Scientist: The target is a RelE/StbE family addiction module toxin from Gammaproteobacteria incertae sedis.

Target sequence: MAWKIKFSARLKKDFRRIGAQQLLKIKAYLEKVKALDNPRKLGKPLKSRFKGLWRYRVGDYRLVCEIQDQDLIVLVVRVASRKEVYNR

Starting nanobody, numbered sequentially along its chain: QVQLVESGGGLVQAGGSLRLSCAASGRLDDDYAAGWFRQAPGKEREFVAVVRWGGGSTDYAHSVKGRFTISRDNAKNTVYLQMNSLKPEDTAVYYCAVALVGVDSGGGLYWGQGTQVTVSS

Predicted complex (target, then binder):
């Protein structure tokens, strides 16, 4: 079964801000996730108001994802740096 | 679809220099960035350098800043990595990578097959 990576349209502004180095790192990391039979072998579940979402760490950034098992899609919904601390 | 062919790898003594080239099939436009990653045996692939096709801005991993220079030749669809003051820890397979800078649901990340760089002490 082949997983697909998708990005939320809301991320366009975020990716312009992030820059080319981090974009390349993020895309390279997500290729590893896409190649897994279970994308949850990397990353960790989120809690509290992000319950049900999954988190990957790529350098100084965190990718918040929705894993859609029925469609085999890992949807990236948020990209935030470690310095942009939100609630735990 | 973009195909990438690297060249210029080889064996060099510490303190020496090498220039890597990566030729892309088809024309890259301003929506792309091109760069280099490397992977030493038993280690994860790591970012080395990137140049934006539009505007030509560059960025580098901290470990190579000041020693490596990335550049591009728009007419030849080629990205280069000039590696100076090479150290044994620079020994790795170097991979060319090209990606769309914006968000694209269809992918847009392409890799070359890699070229070996070996720096002897």
């Amino acid at each position: 079964m082949a997983w697909k990576i998708k990005f939320s349209a809301r991320l366009k502004k975020d990716f312009r801000r992030i820059g080319a180095q981090q974009l390349l790192k993020i895309k390279a990391y997500l290729e590893k996730v896409k190649a897994l039979d279970n994308p949850r072998k990397l990353g960790k579940p989120l809690k509290s108001r992000f319950k049900g979402l999954w988190r990957y760490r790529v350098g100084d950034y965190r990718l918040v994802c929705e894993i859609q098992d029925q469609d085999l899609i890992v949807l990236v919904v948020r990209v935030a740096s470690r310095k942009e601390v939100y609630n735990r | 679809q973009v195909q990438l062919v690297e060249s210029g790898g080889g064996l060099v003594q510490a303190g020496g220099s090498l220039r890597l080239s990566c030729a892309a099939s088809g024309r890259l436009d301003d929506d792309y960035a091109a760069g280099w990653f490397r992977q030493a045996p038993g280690k994860e692939r790591e970012f080395v350098a990137v140049v934006r096709w539009g505007g030509g801005s560059t960025d580098y991993a901290h470990s190579v800043k000041g020693r490596f220079t990335i550049s591009r030749d728009n007419a030849k669809n080629t990205v280069y990595l000039q590696m100076n003051s090479l150290k044994p820890e620079d020994t790795a397979v170097y991979y060319c990578a090209v990606a769309l800078v914006g968000v694209d649901s269809g992918g847009g990340l392409y890799w070359g097959q890699g070229t070996q760089v070996t720096v002897s002490s």

Colleague: Every structure and every effect on binding here is a computed judgment, drawn from a predicted model of the interface rather than from measurement.

Scientist: What does A99F do? That alanine, in the binder's CDR3, rests against the target's L24 and K27.

Colleague: The variant is predicted to bind far worse than the starting design. No reliable arrangement of the complex emerges, so there are no new contacts to read. The alanine probably sits too close to the target helix to leave room for a phenyl ring.

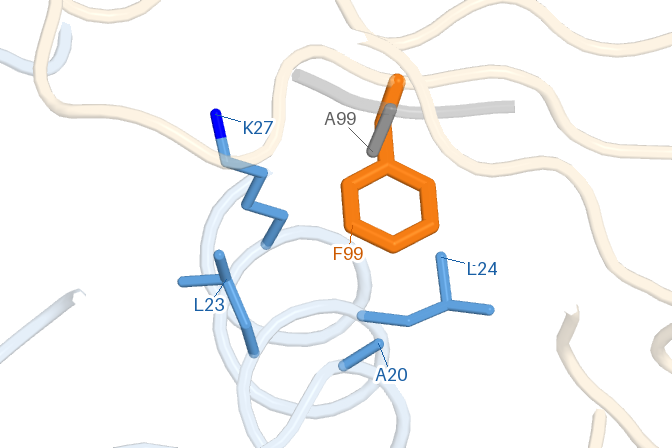
A99F beside target residues A20, L23, L24 and K27, with the old side chain in gray, the new one in orange and the target's residues in blue. Dashes in these pictures mark polar contacts in a single prediction; a bond that most other predictions lack is treated as absent in the text.

Scientist: How about G35F in CDR1, where the glycine only grazes the target's L24?

Colleague: Predicted affinity decreases sharply, and the binder cannot be placed with confidence. Glycine has no side chain, and the space beside it may be much too small for a ring.

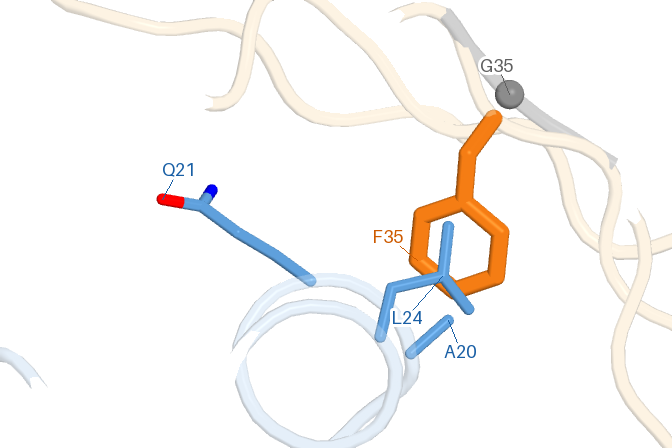
G35F laid onto the earlier design's pose, with target residues A20, Q21 and L24.

Scientist: Take G107E/L109F in CDR3. The backbone of G107 hydrogen-bonds to the target's K27, and L109 lies against the target's K27, A28 and E31.

Colleague: This pair is predicted to bind better and becomes the running best. E107 keeps the backbone bond, while F109 keeps the leucine's contacts and also reaches the target's L24. Elsewhere, binder F47 picks up target L24 and binder D104 meets target K12, though binder W111 loses its hydrogen bond to target E31. The broader ring plausibly covers more of the helix, but the mutations arrive together, so neither can be given the credit.

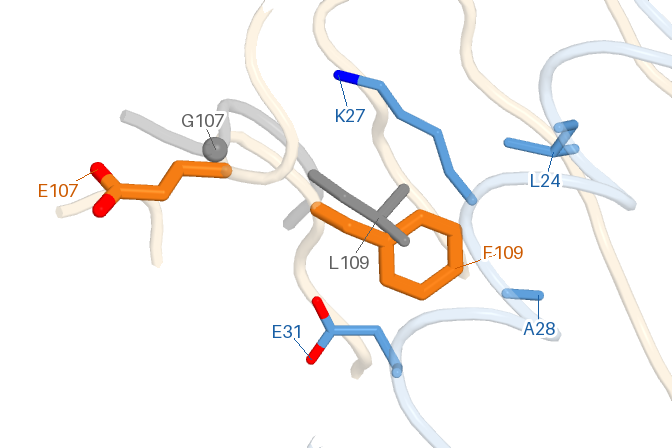
G107E/L109F with target residues L24, K27, A28 and E31.

Scientist: On that background, what comes of V101L? This CDR3 valine contacts the target's L23.

Colleague: It brings a predicted gain and is carried forward. L101 spans the target's A20 and L23, and the binder's V103 settles against target L11, K12 and F15. Binder D104 loses target K12, and binder E107 loses its backbone bond to target K27. Leucine's extra reach seems to suit this nonpolar patch and may help seat the neighboring part of the loop.

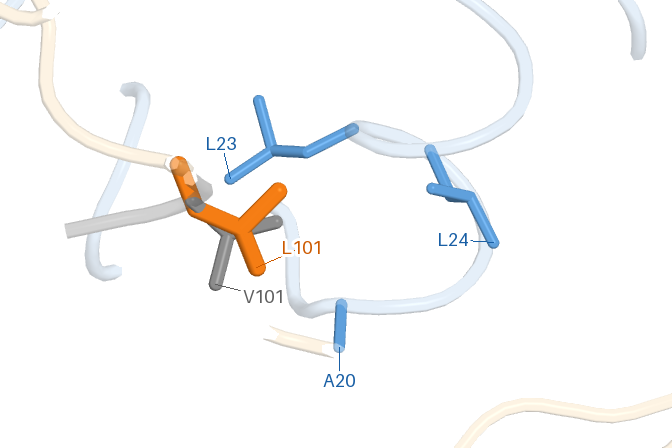
V101L with target residues A20, L23 and L24.

Scientist: And G35Y, at the CDR1 glycine that brushes the target's L24?

Colleague: That is expected to be a much weaker binder than the running best, and it yields no trustworthy complex. Tyrosine fares like phenylalanine despite its hydroxyl, which suggests that bulk is the trouble.

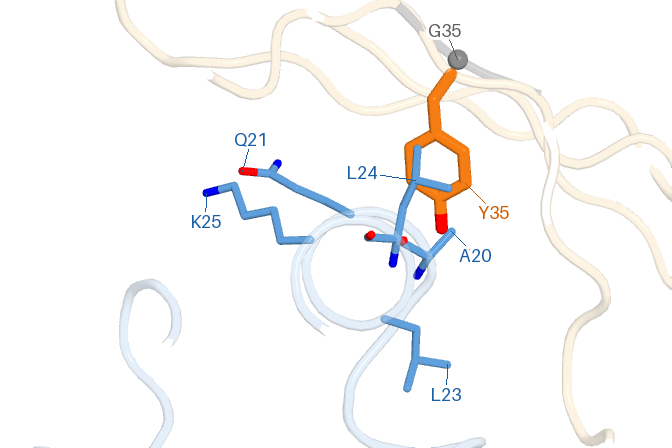
G35Y overlaid on the earlier design's pose, with target residues A20, Q21, L23, L24 and K25.

Scientist: What about V50M/S105Y? V50 in CDR2 sits against the target's A20, Q21 and L24, and S105 in CDR3 hydrogen-bonds to the target's K27.

Colleague: The variant is predicted to bind worse. M50 touches the same residues as the valine, and Y105 bonds to target K27 through its backbone. Methionine may add flexibility without finding a new partner, or tyrosine may be a poor substitute for the small polar serine. The two effects cannot be separated.

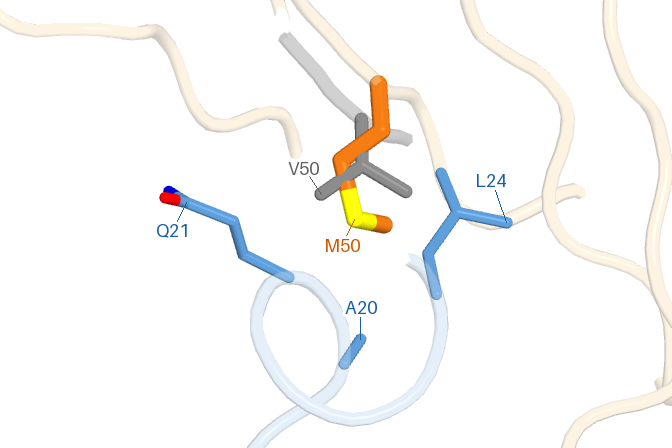
V50M with target residues A20, Q21 and L24.

Scientist: The binder's A33, in CDR1, has no consistent contact with the target. What happens with A33L?

Colleague: Predicted affinity is about unchanged, so the running best keeps alanine. L33 reaches the target's A20, L23 and L24, and binder A99 gains target K27, but binder F109 loses target L24. The new packing may simply trade against packing that was already there.

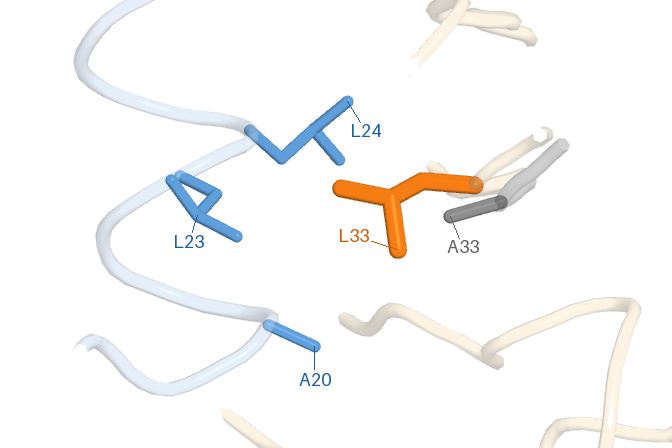
A33L with target residues A20, L23 and L24.

Scientist: Consider F109K. That CDR3 ring lies across the target's L24, K27, A28 and E31.

Colleague: It gives a large predicted loss, with no dependable placement of the binder. Lysine could in principle pair with target E31, but it also brings a positive charge near target K27 and removes a broad nonpolar face. This position appears to need hydrophobic cover for the helix.

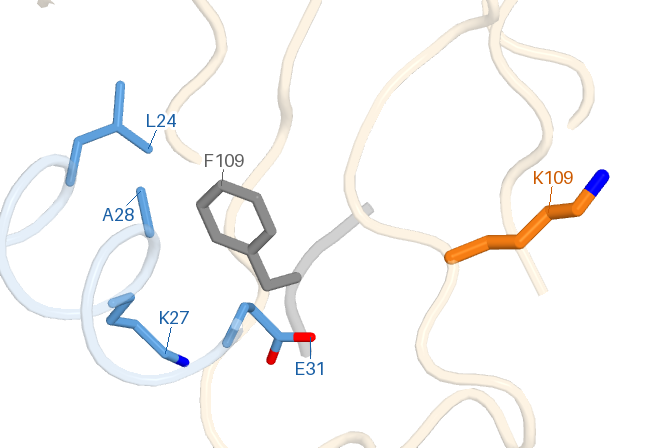
F109K laid onto the earlier design's pose, with target residues L24, K27, A28 and E31.

Scientist: How does G102L/G106S fare? Both CDR3 glycines make only glancing contact, G102 with the target's F15 and G106 with its K27.

Colleague: Predicted affinity decreases. L102 merely skims target F15 and K27, and S106 hydrogen-bonds to the backbone of target I5. Meanwhile, binder S105 loses its hydrogen bond to target K27, and binder E107 loses a salt bridge to target K34. Glycine allows backbone shapes that other residues resist, so either replacement might distort the loop.

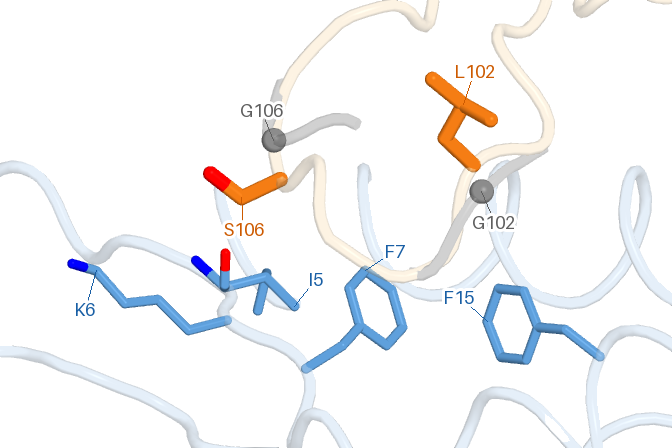
G102L/G106S with target residues I5, K6, F7 and F15.

Scientist: R52E reverses a charge in CDR2, where the arginine leans on the target's A20. What follows?

Colleague: Binding is predicted to stay about level, and the mutation is not kept. E52 still contacts target A20, although the salt bridge from binder E107 to target K34 disappears. An alanine side chain offers no charge to pair with, which may be why either sign is tolerated.

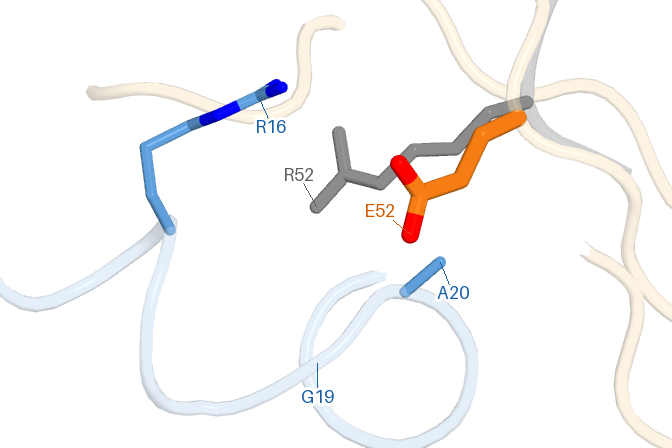
R52E with target residues R16, G19 and A20.

Scientist: What of L100H? This CDR3 leucine uses its backbone to hydrogen-bond to the target's K27.

Colleague: The variant is expected to be a stronger binder, and L100H joins V101L/G107E/L109F in the running best. H100 makes the same backbone bond, so the contacts do not explain the gain. Possibly a more polar side chain is more comfortable at a spot where leucine has no target surface to cover.

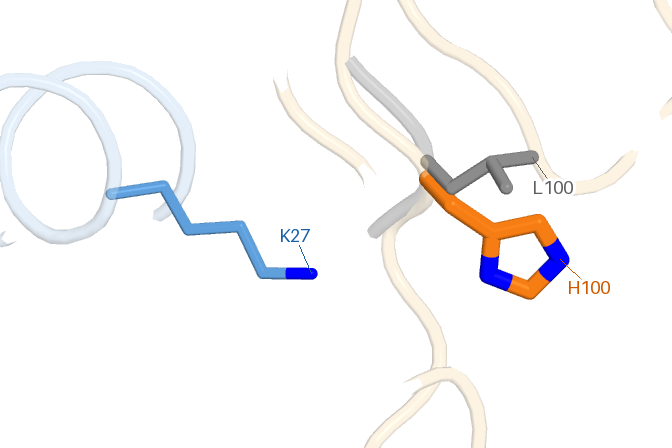
L100H with target residue K27.

Scientist: And G102E? In the running best, that CDR3 glycine lightly touches the target's F15 and K27.

Colleague: It is predicted to bind much worse. E102 has the same faint contacts and forms no salt bridge, while binder L101 loses target A20. Together with the variant containing G102L, this suggests that the loop accommodates a sizable side chain here poorly, whether charged or nonpolar.

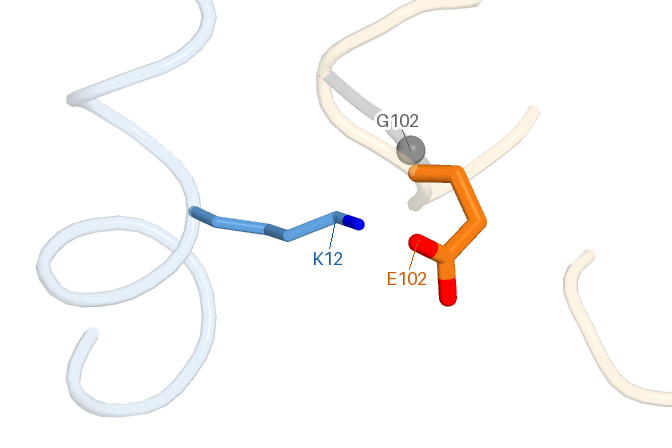
G102E with target residue K12.

Scientist: What does A99P do? The CDR3 alanine now just brushes the target's L24 and K27.

Colleague: Predicted affinity decreases steeply, and no convincing complex forms in the model. Proline restricts the backbone and removes an amide hydrogen, which could upset the base of CDR3. With phenylalanine also disfavored, the position seems to need a small residue with an ordinary backbone.

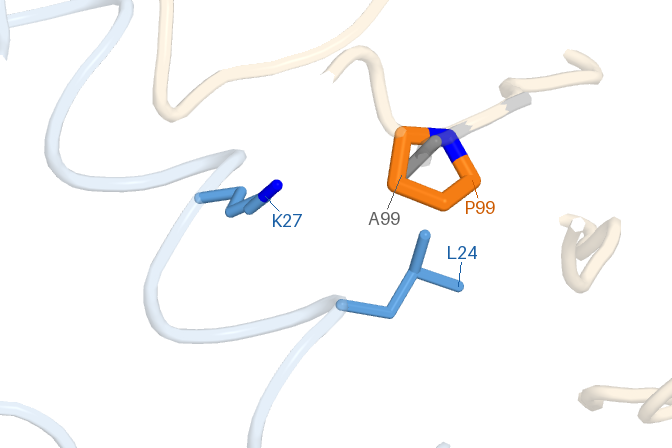
A99P overlaid on the earlier design's pose, with target residues L24 and K27.

Scientist: L101V puts valine back in CDR3, where leucine contacts the target's A20 and L23. How does that compare?

Colleague: It is a predicted loss. V101 touches target F15, R16 and L23, but not A20. Binder D31 gains a salt bridge to target R16, binder R52 bonds to the backbone of target I18, and binder A99 meets target L23. Against that, binder E44 loses its salt bridge to target K32, and binder V103 loses target F15. Leucine is thus favored in both backgrounds, probably because its fit matters more than these added polar contacts.

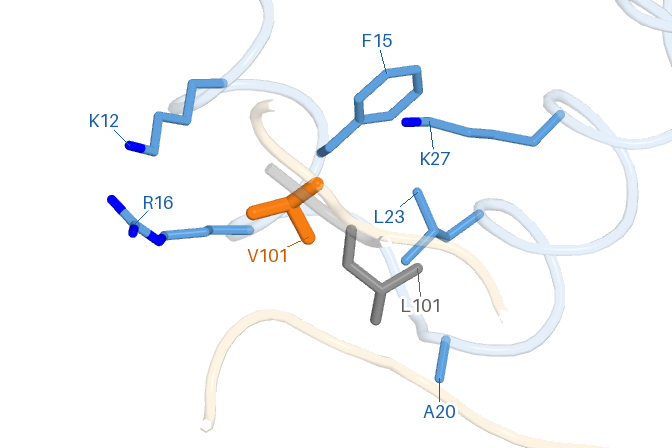
L101V with target residues K12, F15, R16, A20, L23 and K27.

Scientist: How about H100S, at the CDR3 histidine whose backbone bonds to the target's K27?

Colleague: There is no appreciable predicted change, and histidine stays. S100 preserves the backbone bond. Since serine does about as well, the earlier gain may owe more to removing leucine than to anything special about histidine's ring.

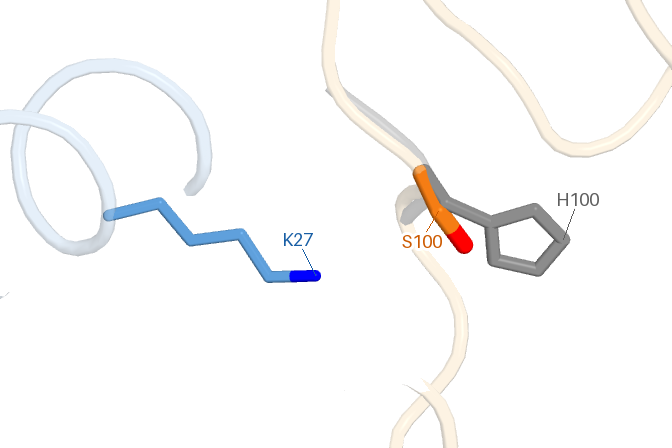
H100S with target residue K27.

Scientist: Take G102E/V103I in CDR3. G102 skims the target's F15 and K27, and V103 nestles against its L11, K12 and F15.

Colleague: This is expected to be a weaker binder than the running best. E102 again makes only marginal contact, while I103 keeps the valine's partners and adds target F7. The loss is smaller than with G102E alone, so isoleucine may recover something through extra nonpolar packing. That does not establish whether V103I would help with the glycine in place.

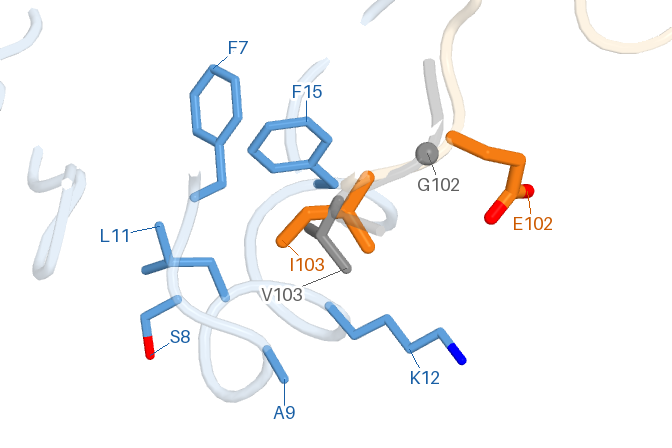
G102E/V103I with target residues F7, S8, A9, L11, K12 and F15.

Scientist: What happens with D59H? The CDR2 aspartate both touches and hydrogen-bonds to the target's Q21.

Colleague: The variant is predicted to bind about equally well, and the running best stands. H59 stays against target Q21 without the hydrogen bond, and binder E44 loses its salt bridge to target K32. Neither polar link seems decisive, perhaps because water competes for such partners.

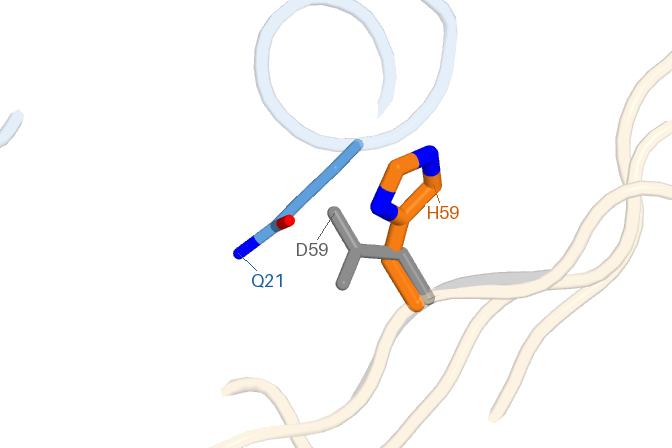
D59H with target residue Q21.

Scientist: And R52Y/L101F? R52 in CDR2 contacts the target's A20, and L101 in CDR3 contacts its A20 and L23.

Colleague: The predicted loss is large. Y52 keeps target A20 and hydrogen-bonds to its backbone. F101 touches target F15 and L23 but leaves A20, and binder V103 comes away from target L11, K12 and F15 altogether. The phenyl ring may crowd the valine off its patch, though a contribution from R52Y cannot be excluded.

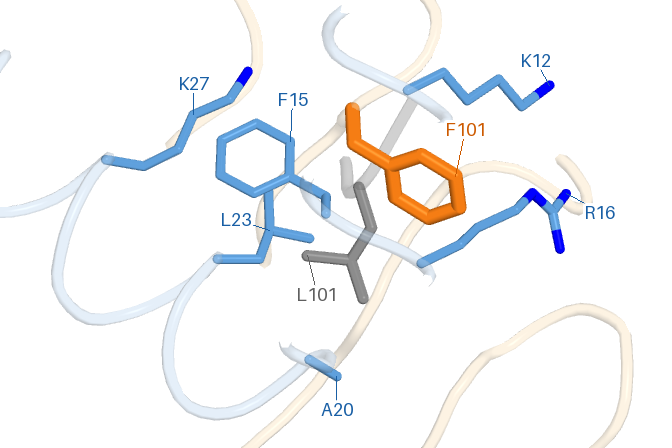
L101F with target residues K12, F15, R16, A20, L23 and K27.

Scientist: What about G106R? This CDR3 glycine has slight contact with the target's I5, F7 and K27.

Colleague: Predicted affinity holds roughly steady, so the glycine remains. R106 finds no lasting partner on the target, while binder G102 gains a backbone hydrogen bond to target K27 and binder S105 meets target K6. The arginine probably points into solvent, where it costs and contributes little.

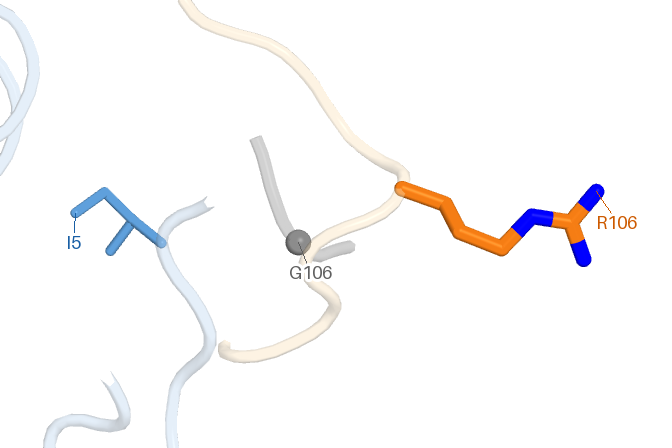
G106R with target residue I5.

Scientist: Which design is best overall?

Colleague: The one carrying L100H/V101L/G107E/L109F. It is predicted to bind far better than the starting design, and its interface is modelled with confidence.

Final sequence: QVQLVESGGGLVQAGGSLRLSCAASGRLDDDYAAGWFRQAPGKEREFVAVVRWGGGSTDYAHSVKGRFTISRDNAKNTVYLQMNSLKPEDTAVYYCAVAHLGVDSGEGFYWGQGTQVTVSS

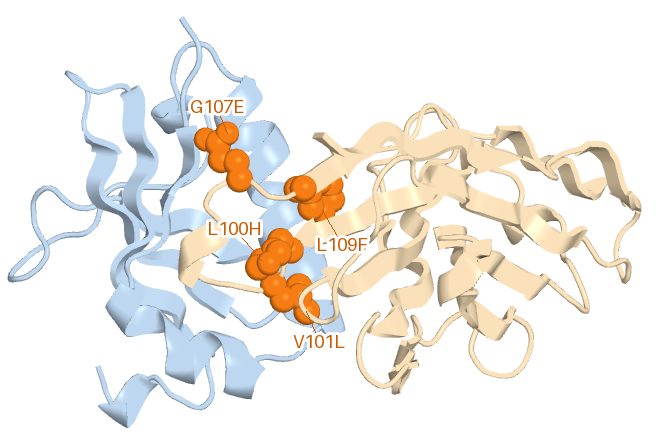
The whole final complex, with the target in pale blue, the binder in pale orange and the side chains that differ from the start as orange spheres.

Scientist: So what does this target want from a binder?

Colleague: The predictions favor well-fitted nonpolar cover for the target helix bearing A20, L23, L24 and A28. The binder supplies it through framework F37, F47 and W111, V50 in CDR2, and L101 and F109 in CDR3. Leucine is the preferred size among those tried at binder position 101, and 109 does well with a large hydrophobic residue. The binder's V103 covers a second patch, the target's L11, K12 and F15.

Polar contacts look more negotiable. Binder position 100 holds target K27 through its backbone and favors histidine or serine over leucine. Binder E107 reaches target K4, I5 and K34, though its own contribution is never isolated, and binder positions 52 and 59 each tolerate a change of charge.

The predictions argue against aromatic rings at binder positions 35 and 99, proline at 99, lysine at 109, and replacing G102. They favor keeping 35, 99 and 102 small even though these hardly touch the target, and adding contacts only where the existing packing survives.